Reshaping a nanobody against an SMI1/KNR4 family protein

The target is an SMI1/KNR4 family protein from Bacillales, possibly a single domain of it. Its site is built from loops and strands that mix hydrophobic side chains with charged, mostly acidic ones. Nothing here is measured: structures and outcomes alike are computed.

Target sequence: MWTNFINKGDAILGIHNYEPIFYTDINDFIKDHGEVLKGVIGSTIEEIWTVHKRMDGEFWADCPIILIIGGKRLVFCSIRDEISITWGQIDVMRELDWYGSQESNLEWRKNALSRYHSFIGKTKEDIEVIQRKQEAYDLSGVLLDLELSLNGIGLNTGDSYLSIFNAFDETGFTDIKEKNRIYIKI

Starting nanobody: EVQLVESGGGVVQPGRSLRLSCAASGFTFSDYSMHWVRQAPGKGLEWIGNIKSGGSTDYNPSLKSLVTISRDDSTNTLYLQMNSLRAEDTAIYYCARGGMLLLMLILRGGPGYWGKGTLVTVSS

In silico complex, binder last:
């Protein structure tokens, strides 16, 4: 039984009040979260919370991130070709216990990703669910296989774009749309 | 189809060094962060450290002076160098892809991308 130090007293890596549910199937994801996500249309992004290394401020993409949208707390996490969204979870005022000790190199920071500050306060006009497209071809260039995997969410403001996605089992942010992805408006 | 196979474990005397290997297949190894974790007898899982796609590393502070993680993307191999081994370093050592929430999934009954481990016994 795993009652180990990493999971002692903490559900995930010292992150309290967090019980993620991970998805690979877009239909299950939209079934569970589609209506709540649609409900934030017309709201603004109020805060973005991310985990950073204390010493140099580097973004720690291995942890969940939090968006405060219209007073709702959206928690996004990436792992194992999967994503999770939960609502109202995580206590950012609690110390992170990533290493299973009282000494933490990590801390929550509010609005620390300066590249994306322009999205704070902007009204969300559309919400998208994102799939990653992977294609395999034979030697003649004929498509042998197409895999679509649930990858993230996108937020449109009319003149700008923010997406949060699974970047190889870590959480990534981008403000551009890419050809190897499919964007499904909900 | 993701496979991770650890090797290089065995019995070693205190104060000695040991290098463990992890052979990866079934995914584009160079794109992913990789982790080492260990589990001592009767104890919980302990995170050792990671190495990111670009080669930068982070370590558990209690182990930082003991270990070095490296990767060879041309052979899809992850390495753990351990020095000045102590009896408390006796454990099963595992490599993991993505790693950060791997233990969370195990605790919740979910699948993980990690190997079967290799046993290191530090004994005089």
């Amino acid at each position: 039984m795993w009652t180990n130090f990493i999971n002692k007293g903490d559900a995930i890596l010292g992150i309290h009040n967090y019980e993620p549910i991970f998805y690979t199937d877009i239909n299950d994801f939209i079934k569970d979260h589609g209506e709540v996500l649609k409900g934030v249309i017309g709201s603004t992004i109020e805060e973005i919370w991310t985990v950073h290394k204390r010493m140099d401020g580097e973004f720690w993409a291995d942890c969940p991130i939090i968006l405060i949208i219209g007073g709702k707390r959206l928690v996004f996490c990436s792992i194992r070709d999967e994503i999770s969204i939960t609502w109202g979870q995580i206590d950012v005022m609690r110390e992170l216990d990533w290493y299973g000790s009282q000494e933490s190199n990590l801390e929550w920071r509010k609005n620390a990703l300066s590249r994306y500050h322009s999205f704070i306060g902007k009204t969300k006009e559309d919400i998208e669910v994102i799939q990653r497209k992977q294609e395999a071809y034979d030697l003649s260039g004929v498509l042998l296989d197409l895999e679509l995997s649930l990858n993230g969410i996108g937020l449109n403001t009319g003149d700008s774009y923010l997406s949060i996605f699974n970047a190889f089992d870590e959480t990534g942010f981008t403000d551009i749309k890419e050809k190897n992805r499919i964007y499904i408006k909900i | 189809e993701v496979q991770l196979v650890e090797s290089g474990g065995g019995v070693v005397q205190p104060g000695r060094s040991l290098r463990l290997s992890c052979a990866a297949s079934g995914f584009t190894f160079s794109d992913y962060s990789m982790h080492w974790v260990r589990q001592a007898p009767g104890k919980g899982l302990e995170w050792i450290g990671n190495i990111k796609s670009g080669g930068s590393t982070d370590y558990n502070p209690s182990l930082k002076s003991l270990v070095t993680i490296s990767r060879d993307d041309s052979t899809n191999t992850l390495y753990l160098q351990m020095n000045s081994l102590r009896a408390e370093d006796t454990a099963i050592y595992y490599c993991a892809r993505g790693g950060m929430l791997l233990l969370m999934l195990i605790l919740r009954g979910g699948p993980g991308y990690w190997g079967k481990g290799t046993l290191v016994t530090v004994s005089s």

Numbering runs sequentially along each chain, following no antibody scheme. All swaps are in the nanobody, whose binding loops are CDR1, CDR2 and CDR3.

Does binding go down with arginine in place of Tyr32, leucine in place of Tyr59 and tryptophan in place of Leu101? Yes, predicted binding falls sharply. Originally, Tyr32 rests against target Phe168 and Asp169, Tyr59 grazes target Tyr99, and Leu101 meets target Leu13 and Cys77. The variant cannot be placed reliably, and no single swap can be blamed.

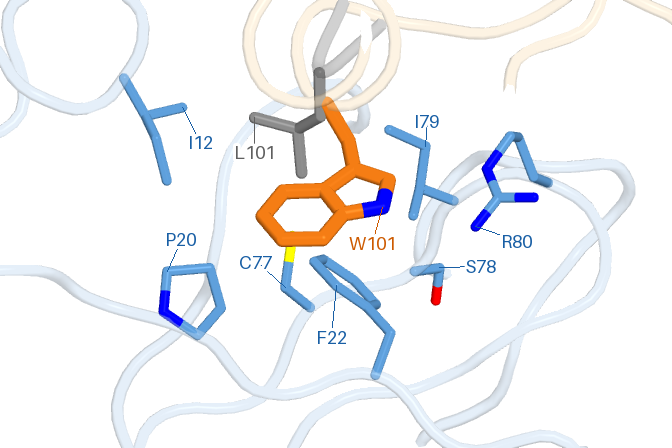
Tryptophan (orange) in place of Leu101 (gray), with target residues including Cys77 and Ile79 in blue. Throughout, dashed lines are the polar contacts of just the one model drawn; only those that persist from model to model count as bonds in the text.

Is it true that valine in place of Met100 and tyrosine in place of Arg108, both in CDR3, impair recognition? True, modelled recognition suffers badly. Met100 lies against target Leu13, Asp62 and Trp98, while Arg108 only brushes the surface. Valine may lack the reach, though no dependable pose confirms this.

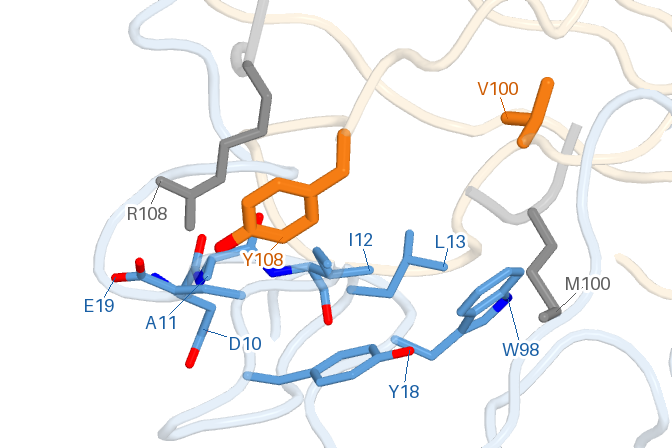
Valine at 100 and tyrosine at 108, with target Leu13, Tyr18, Glu19 and Trp98.

Are isoleucine in place of Asp31 and glutamine in place of Gly112 positive, negative or neutral for affinity? Strongly negative, the prediction says. Asp31 in CDR1 contacts target Phe168, and Gly112 in CDR3 skims target Arg80. The new arrangement is uncertain, and these contacts do not explain the loss.

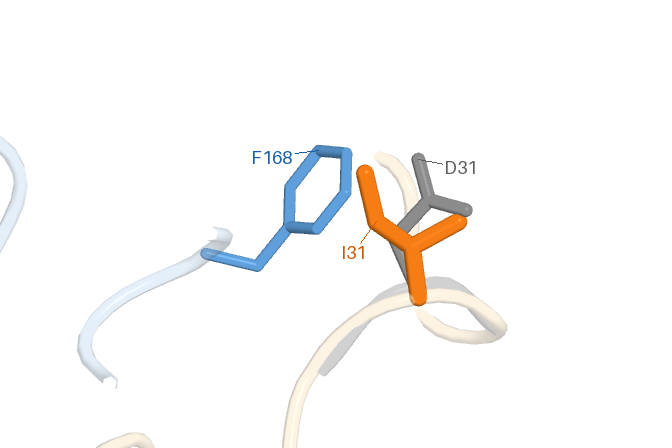
Isoleucine in place of Asp31, with target Phe168.

Should we worry about histidine in place of Lys52? Yes, binding is predicted to worsen. This CDR2 lysine lightly touches target Trp60 and Glu170. The variant has no trustworthy pose, but losing a positive charge near glutamate is a plausible cost.

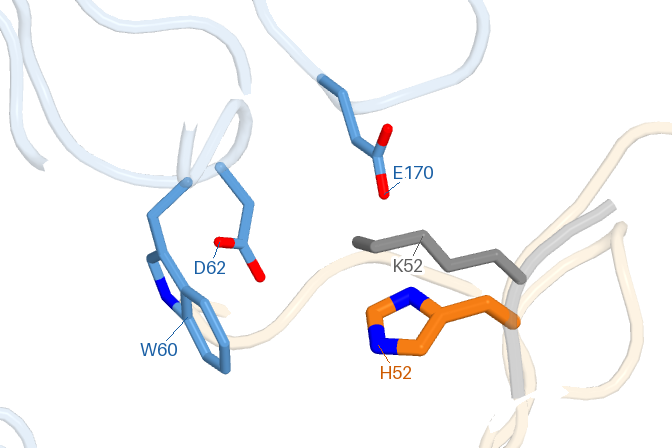
Histidine in place of Lys52, with target Trp60, Asp62 and Glu170.

What verdict describes the predicted effect of tyrosine in place of Leu105? Improvement. Leucine at this CDR3 position contacts target Ile79, whereas tyrosine also reaches target Ile12 and Leu13, probably covering the hydrophobic patch more fully. The nanobody shifts, bringing Lys43 against target Phe5 and Leu107 against target Ile6. This becomes the best design so far, on which the next swaps are made.

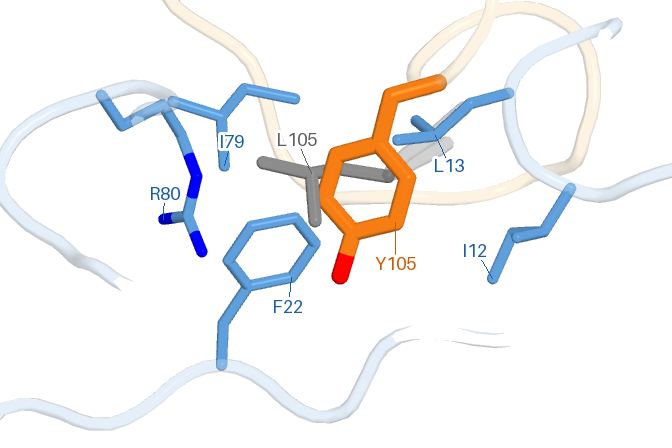
Tyrosine in place of Leu105, with target Ile12, Leu13 and Ile79.

Does binding drop with arginine in place of Asp31 and alanine in place of Leu101? Yes, the computed drop is large. Arginine keeps the contact with target Phe168. Leu101 touches target Leu13, Asp62 and Cys63, with a backbone hydrogen bond to that aspartate, while alanine meets only target Leu13 and Ile79. That loss may outweigh the contacts gained by nanobody Met100 and Tyr113.

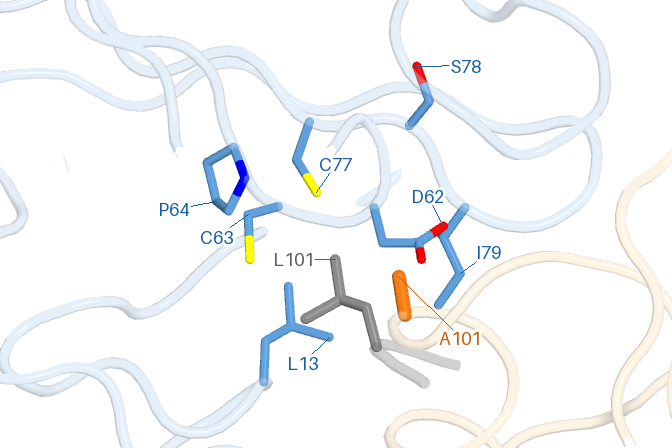
Alanine in place of Leu101, with target Leu13, Asp62, Cys63 and Ile79.

Arginine in place of Lys52 and leucine in place of Met100 would impair recognition: true or false? True, and severely so in the prediction. Lys52 is marginal to the interface, but Met100 now leans on target Tyr99 and makes a backbone hydrogen bond to target Asp62. Branched leucine may fit poorly, although no reliable pose emerges.

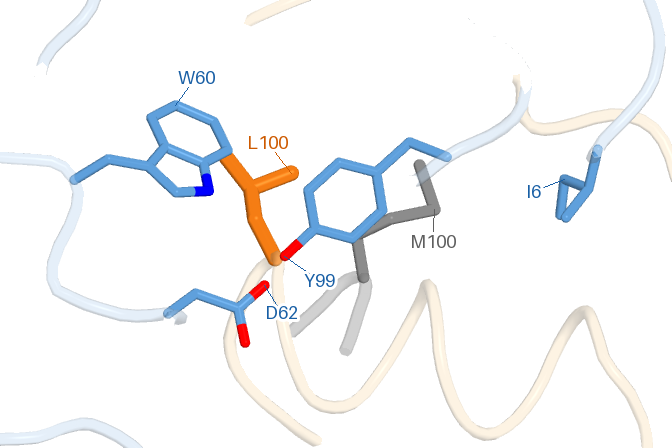
Leucine in place of Met100, with target Trp60, Asp62 and Tyr99.

How would you rate proline in place of Leu101 with phenylalanine in place of Tyr105? Very negative for predicted affinity, with no settled pose. Proline constrains the backbone where Leu101 bonds to target Asp62, and phenylalanine removes the hydroxyl from the ring beside target Ile12, Leu13 and Ile79. Either could matter.

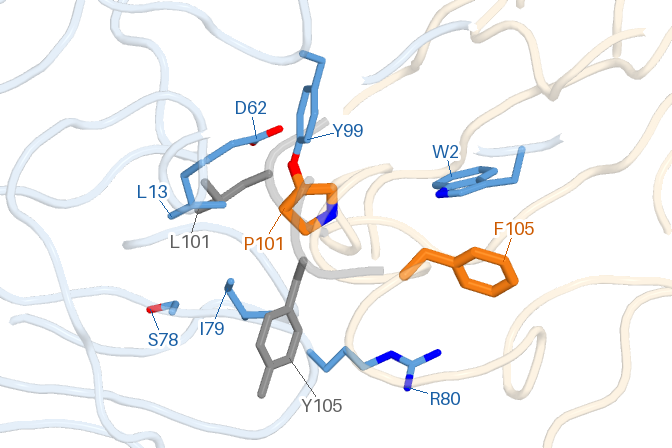
Proline at 101 and phenylalanine at 105, with target Leu13, Asp62 and Ile79.

Is there reason to fear arginine in place of Ser33 and leucine in place of Gly98? No, predicted binding stays about level. In a different pose, a salt bridge replaces serine's hydrogen bond to target Glu170, while position 98 still only grazes target Asp169. Trading one polar contact for another seems to gain little, and neither swap is kept.

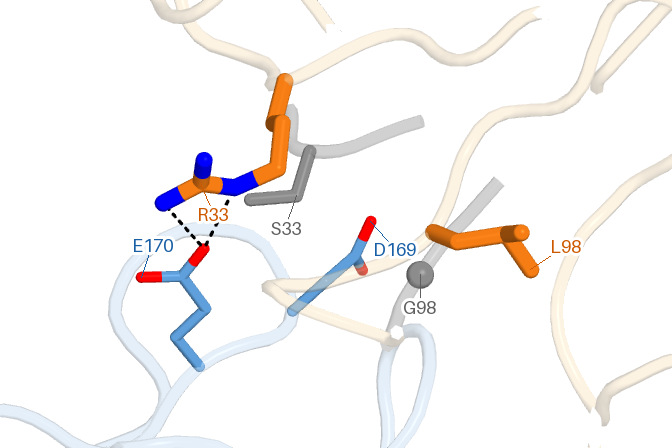
Arginine at 33 and leucine at 98, with target Asp169 and Glu170.

What is expected from aspartate in place of Gly99? Decline, and a steep one. This CDR3 glycine just touches target Asp62. The variant's placement is unresolved, but an added carboxylate could crowd the loop or repel that acidic neighbour.

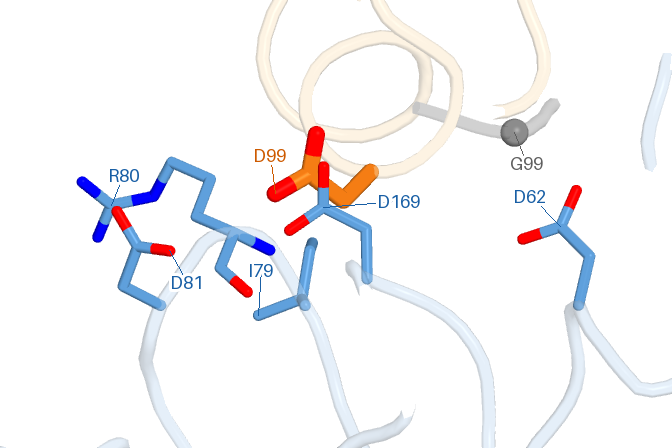
Aspartate in place of Gly99, with target Asp62, Asp81 and Asp169.

Does binding weaken with phenylalanine in place of both Asp31 and Leu102? Yes, it is predicted to weaken greatly. Position 31 keeps target Phe168, and position 102 keeps target Ile79 and Arg80. However, the nanobody moves: Lys43 leaves target Phe5 and Pro111 leaves target Arg80, perhaps outweighing a new salt bridge from Lys52 to target Glu170.

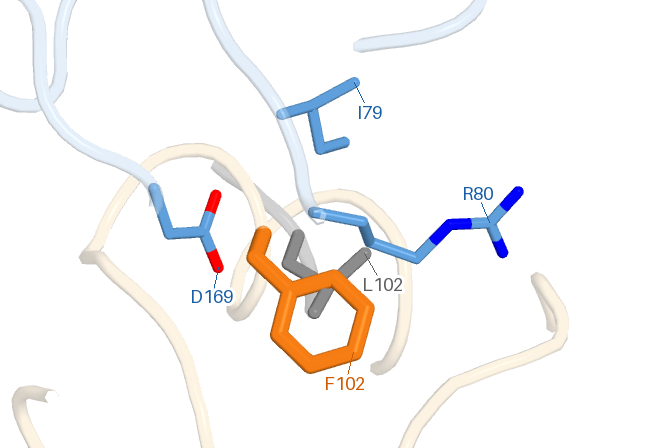
Phenylalanine in place of Leu102, with target Ile79, Arg80 and Asp169.

Is it true that recognition suffers with glutamine in place of Gly98, lysine in place of Leu102 and tryptophan in place of Tyr105? True, the modelled loss is large, and no pose is convincing. Gly98 hardly engages the target, but Leu102 and Tyr105 both meet target Ile79, where added charge or bulk might disrupt packing.

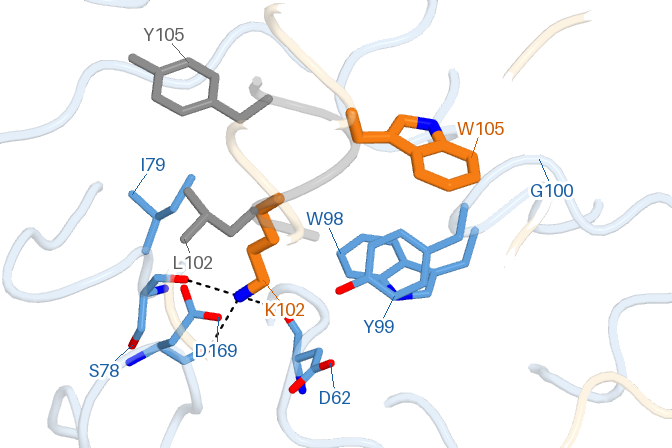
Lysine at 102 and tryptophan at 105, with target Asp62, Ile79 and Tyr99.

Would you rate lysine in place of Leu101 and serine in place of Pro111 as positive, negative or neutral? Most likely very negative, by the computation. The variant lacks a firm pose. Polar side chains may be poor substitutes for leucine against target Leu13 and proline against target Arg80.

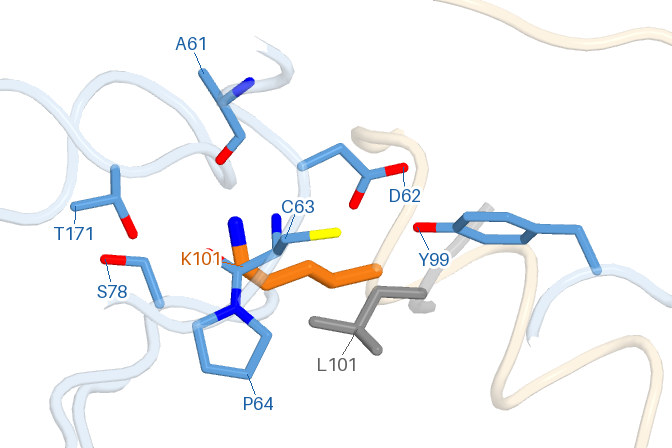
Lysine in place of Leu101, with target Asp62, Cys63 and Pro64.

Should methionine in place of Tyr113 concern us? Yes, binding is predicted to be much worse. This CDR3 tyrosine lies against target Arg80 and hydrogen-bonds to target Asp81. Where methionine would sit is unclear, but it offers neither the ring nor the hydroxyl.

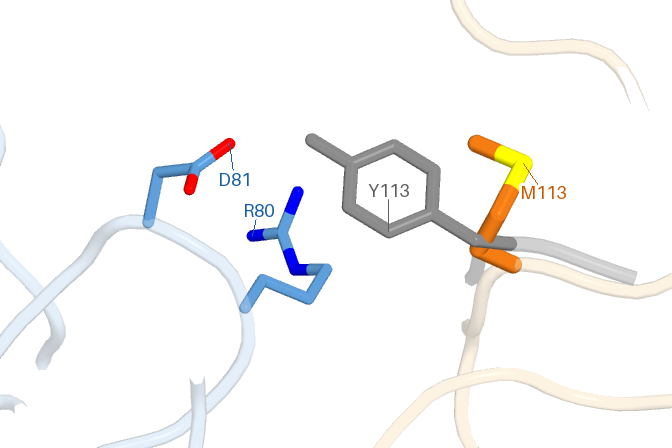
Methionine in place of Tyr113, with target Arg80 and Asp81.

Which word sums up the prediction for histidine in place of Tyr105? Decline, by a wide margin. No clear pose survives, and the smaller, more polar ring presumably covers target Ile12, Leu13 and Ile79 less well.

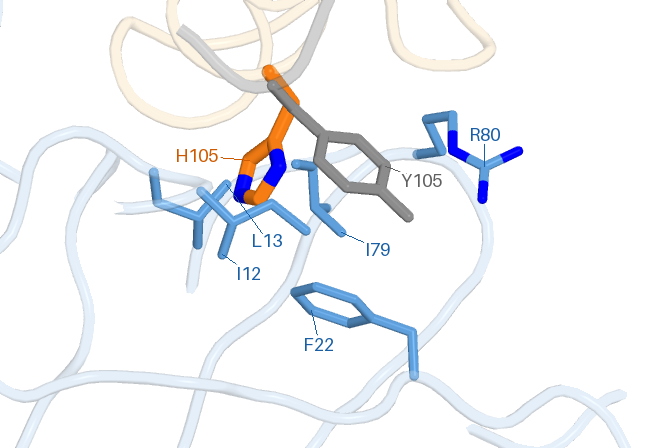
Histidine in place of Tyr105, with target Ile12, Leu13 and Ile79.

Does binding fall with arginine in place of Tyr113? Yes, predicted binding falls a long way. Tyrosine holds target Arg80 and Asp81, whereas arginine finds no lasting partner, possibly repelled by the target's arginine. As the nanobody shifts, Lys52 gains a salt bridge to target Glu170, but Arg97 loses its bridge to target Asp81, and Lys43 and Pro111 lose packing.

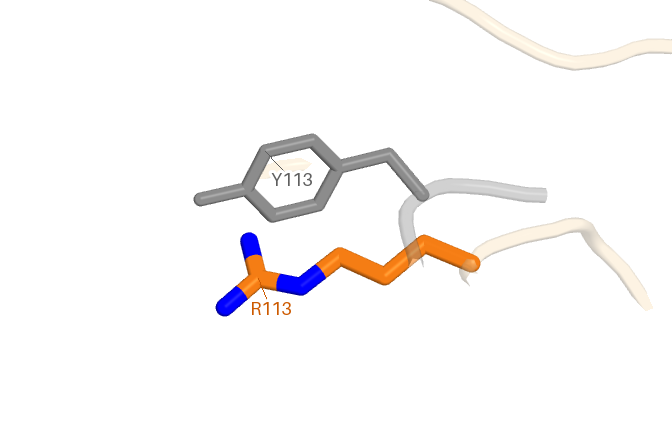
Arginine in place of Tyr113, with no target residue near enough to draw.

Serine in place of Leu102, valine in place of Met104 and asparagine in place of Arg108 would impair recognition: true? Not true, recognition is predicted to improve. Position 102 trades packing against target Ile79 and Arg80 for a hydrogen bond to target Asp169, a natural partner for a hydroxyl. Position 104 keeps target Tyr99 and exchanges target Ile6 for Phe5, while position 108 gives up a hydrogen bond to the backbone of target Ala11.

The pose shifts too. Nanobody Gly99, Met100 and Leu101 gain contacts, Lys43 and Leu107 lose packing, and Arg97 loses its salt bridge to target Asp169. The three swaps share the credit and pass into the best design so far.

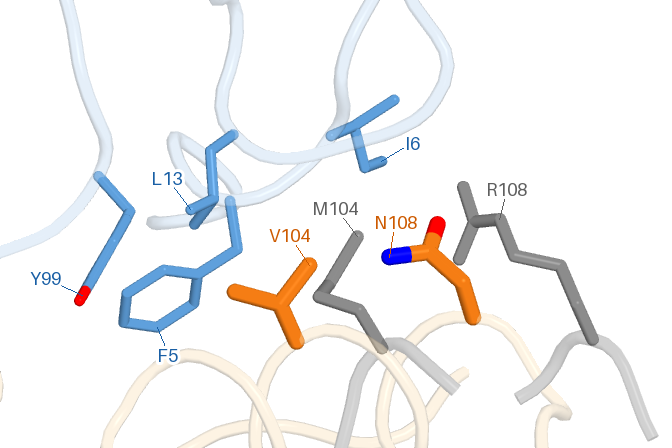
Asparagine at 108 and valine at 104, with target Phe5, Ile6 and Tyr99.

Are arginine in place of Asp31 and phenylalanine in place of Met100 positive, negative or neutral for affinity? Positive, the prediction says. Position 31 stays against target Phe168. Phenylalanine preserves methionine's contacts with target Asp62 and Tyr99 and adds target Trp2 and Trp60. Tyr105 regains target Leu13, while Pro111 loses a backbone hydrogen bond to target Arg80. Aromatic packing is a plausible explanation, though neither swap is tested alone. Both are kept.

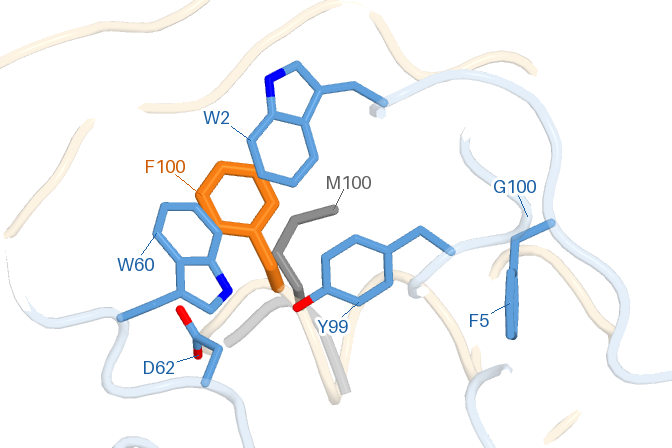
Phenylalanine in place of Met100, with target Trp2, Trp60, Asp62 and Tyr99.

The best design overall carries Arg31, Phe100, Ser102, Val104, Tyr105 and Asn108. It is predicted to bind far better than the starting nanobody, with a confidently modelled interface.

Final sequence: EVQLVESGGGVVQPGRSLRLSCAASGFTFSRYSMHWVRQAPGKGLEWIGNIKSGGSTDYNPSLKSLVTISRDDSTNTLYLQMNSLRAEDTAIYYCARGGFLSLVYILNGGPGYWGKGTLVTVSS

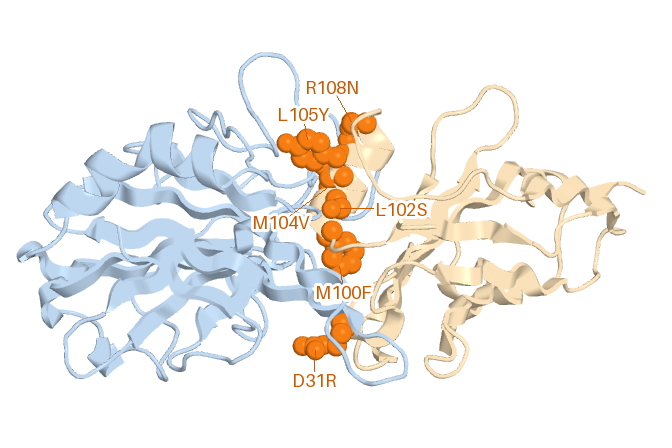
The final complex, with the target pale blue, the nanobody pale orange and the changed side chains as orange spheres.

What, then, does this target want? The predictions favor a CDR3 that covers its hydrophobic surfaces: phenylalanine at 100 among target Trp2, Trp60 and Tyr99, leucine at 101 and tyrosine at 105 over target Leu13 and Ile79, and valine at 104 beside target Phe5. In CDR1, Arg31 and Tyr32 cover target Phe168. Around this packing, they favor partners for the acidic residues: Lys52 for target Glu170, Arg97 and Tyr113 for target Asp81, and Ser102 and the Gly99 backbone for target Asp169.

The predictions disfavor aspartate at 99, histidine at 52 or 105, and methionine or arginine at 113. Variants that replace Leu101, or put valine or leucine at 100, also fare poorly, though always alongside other swaps. Such combinations call for caution, since arginine at 31 appears both in a much worse variant and in the best design.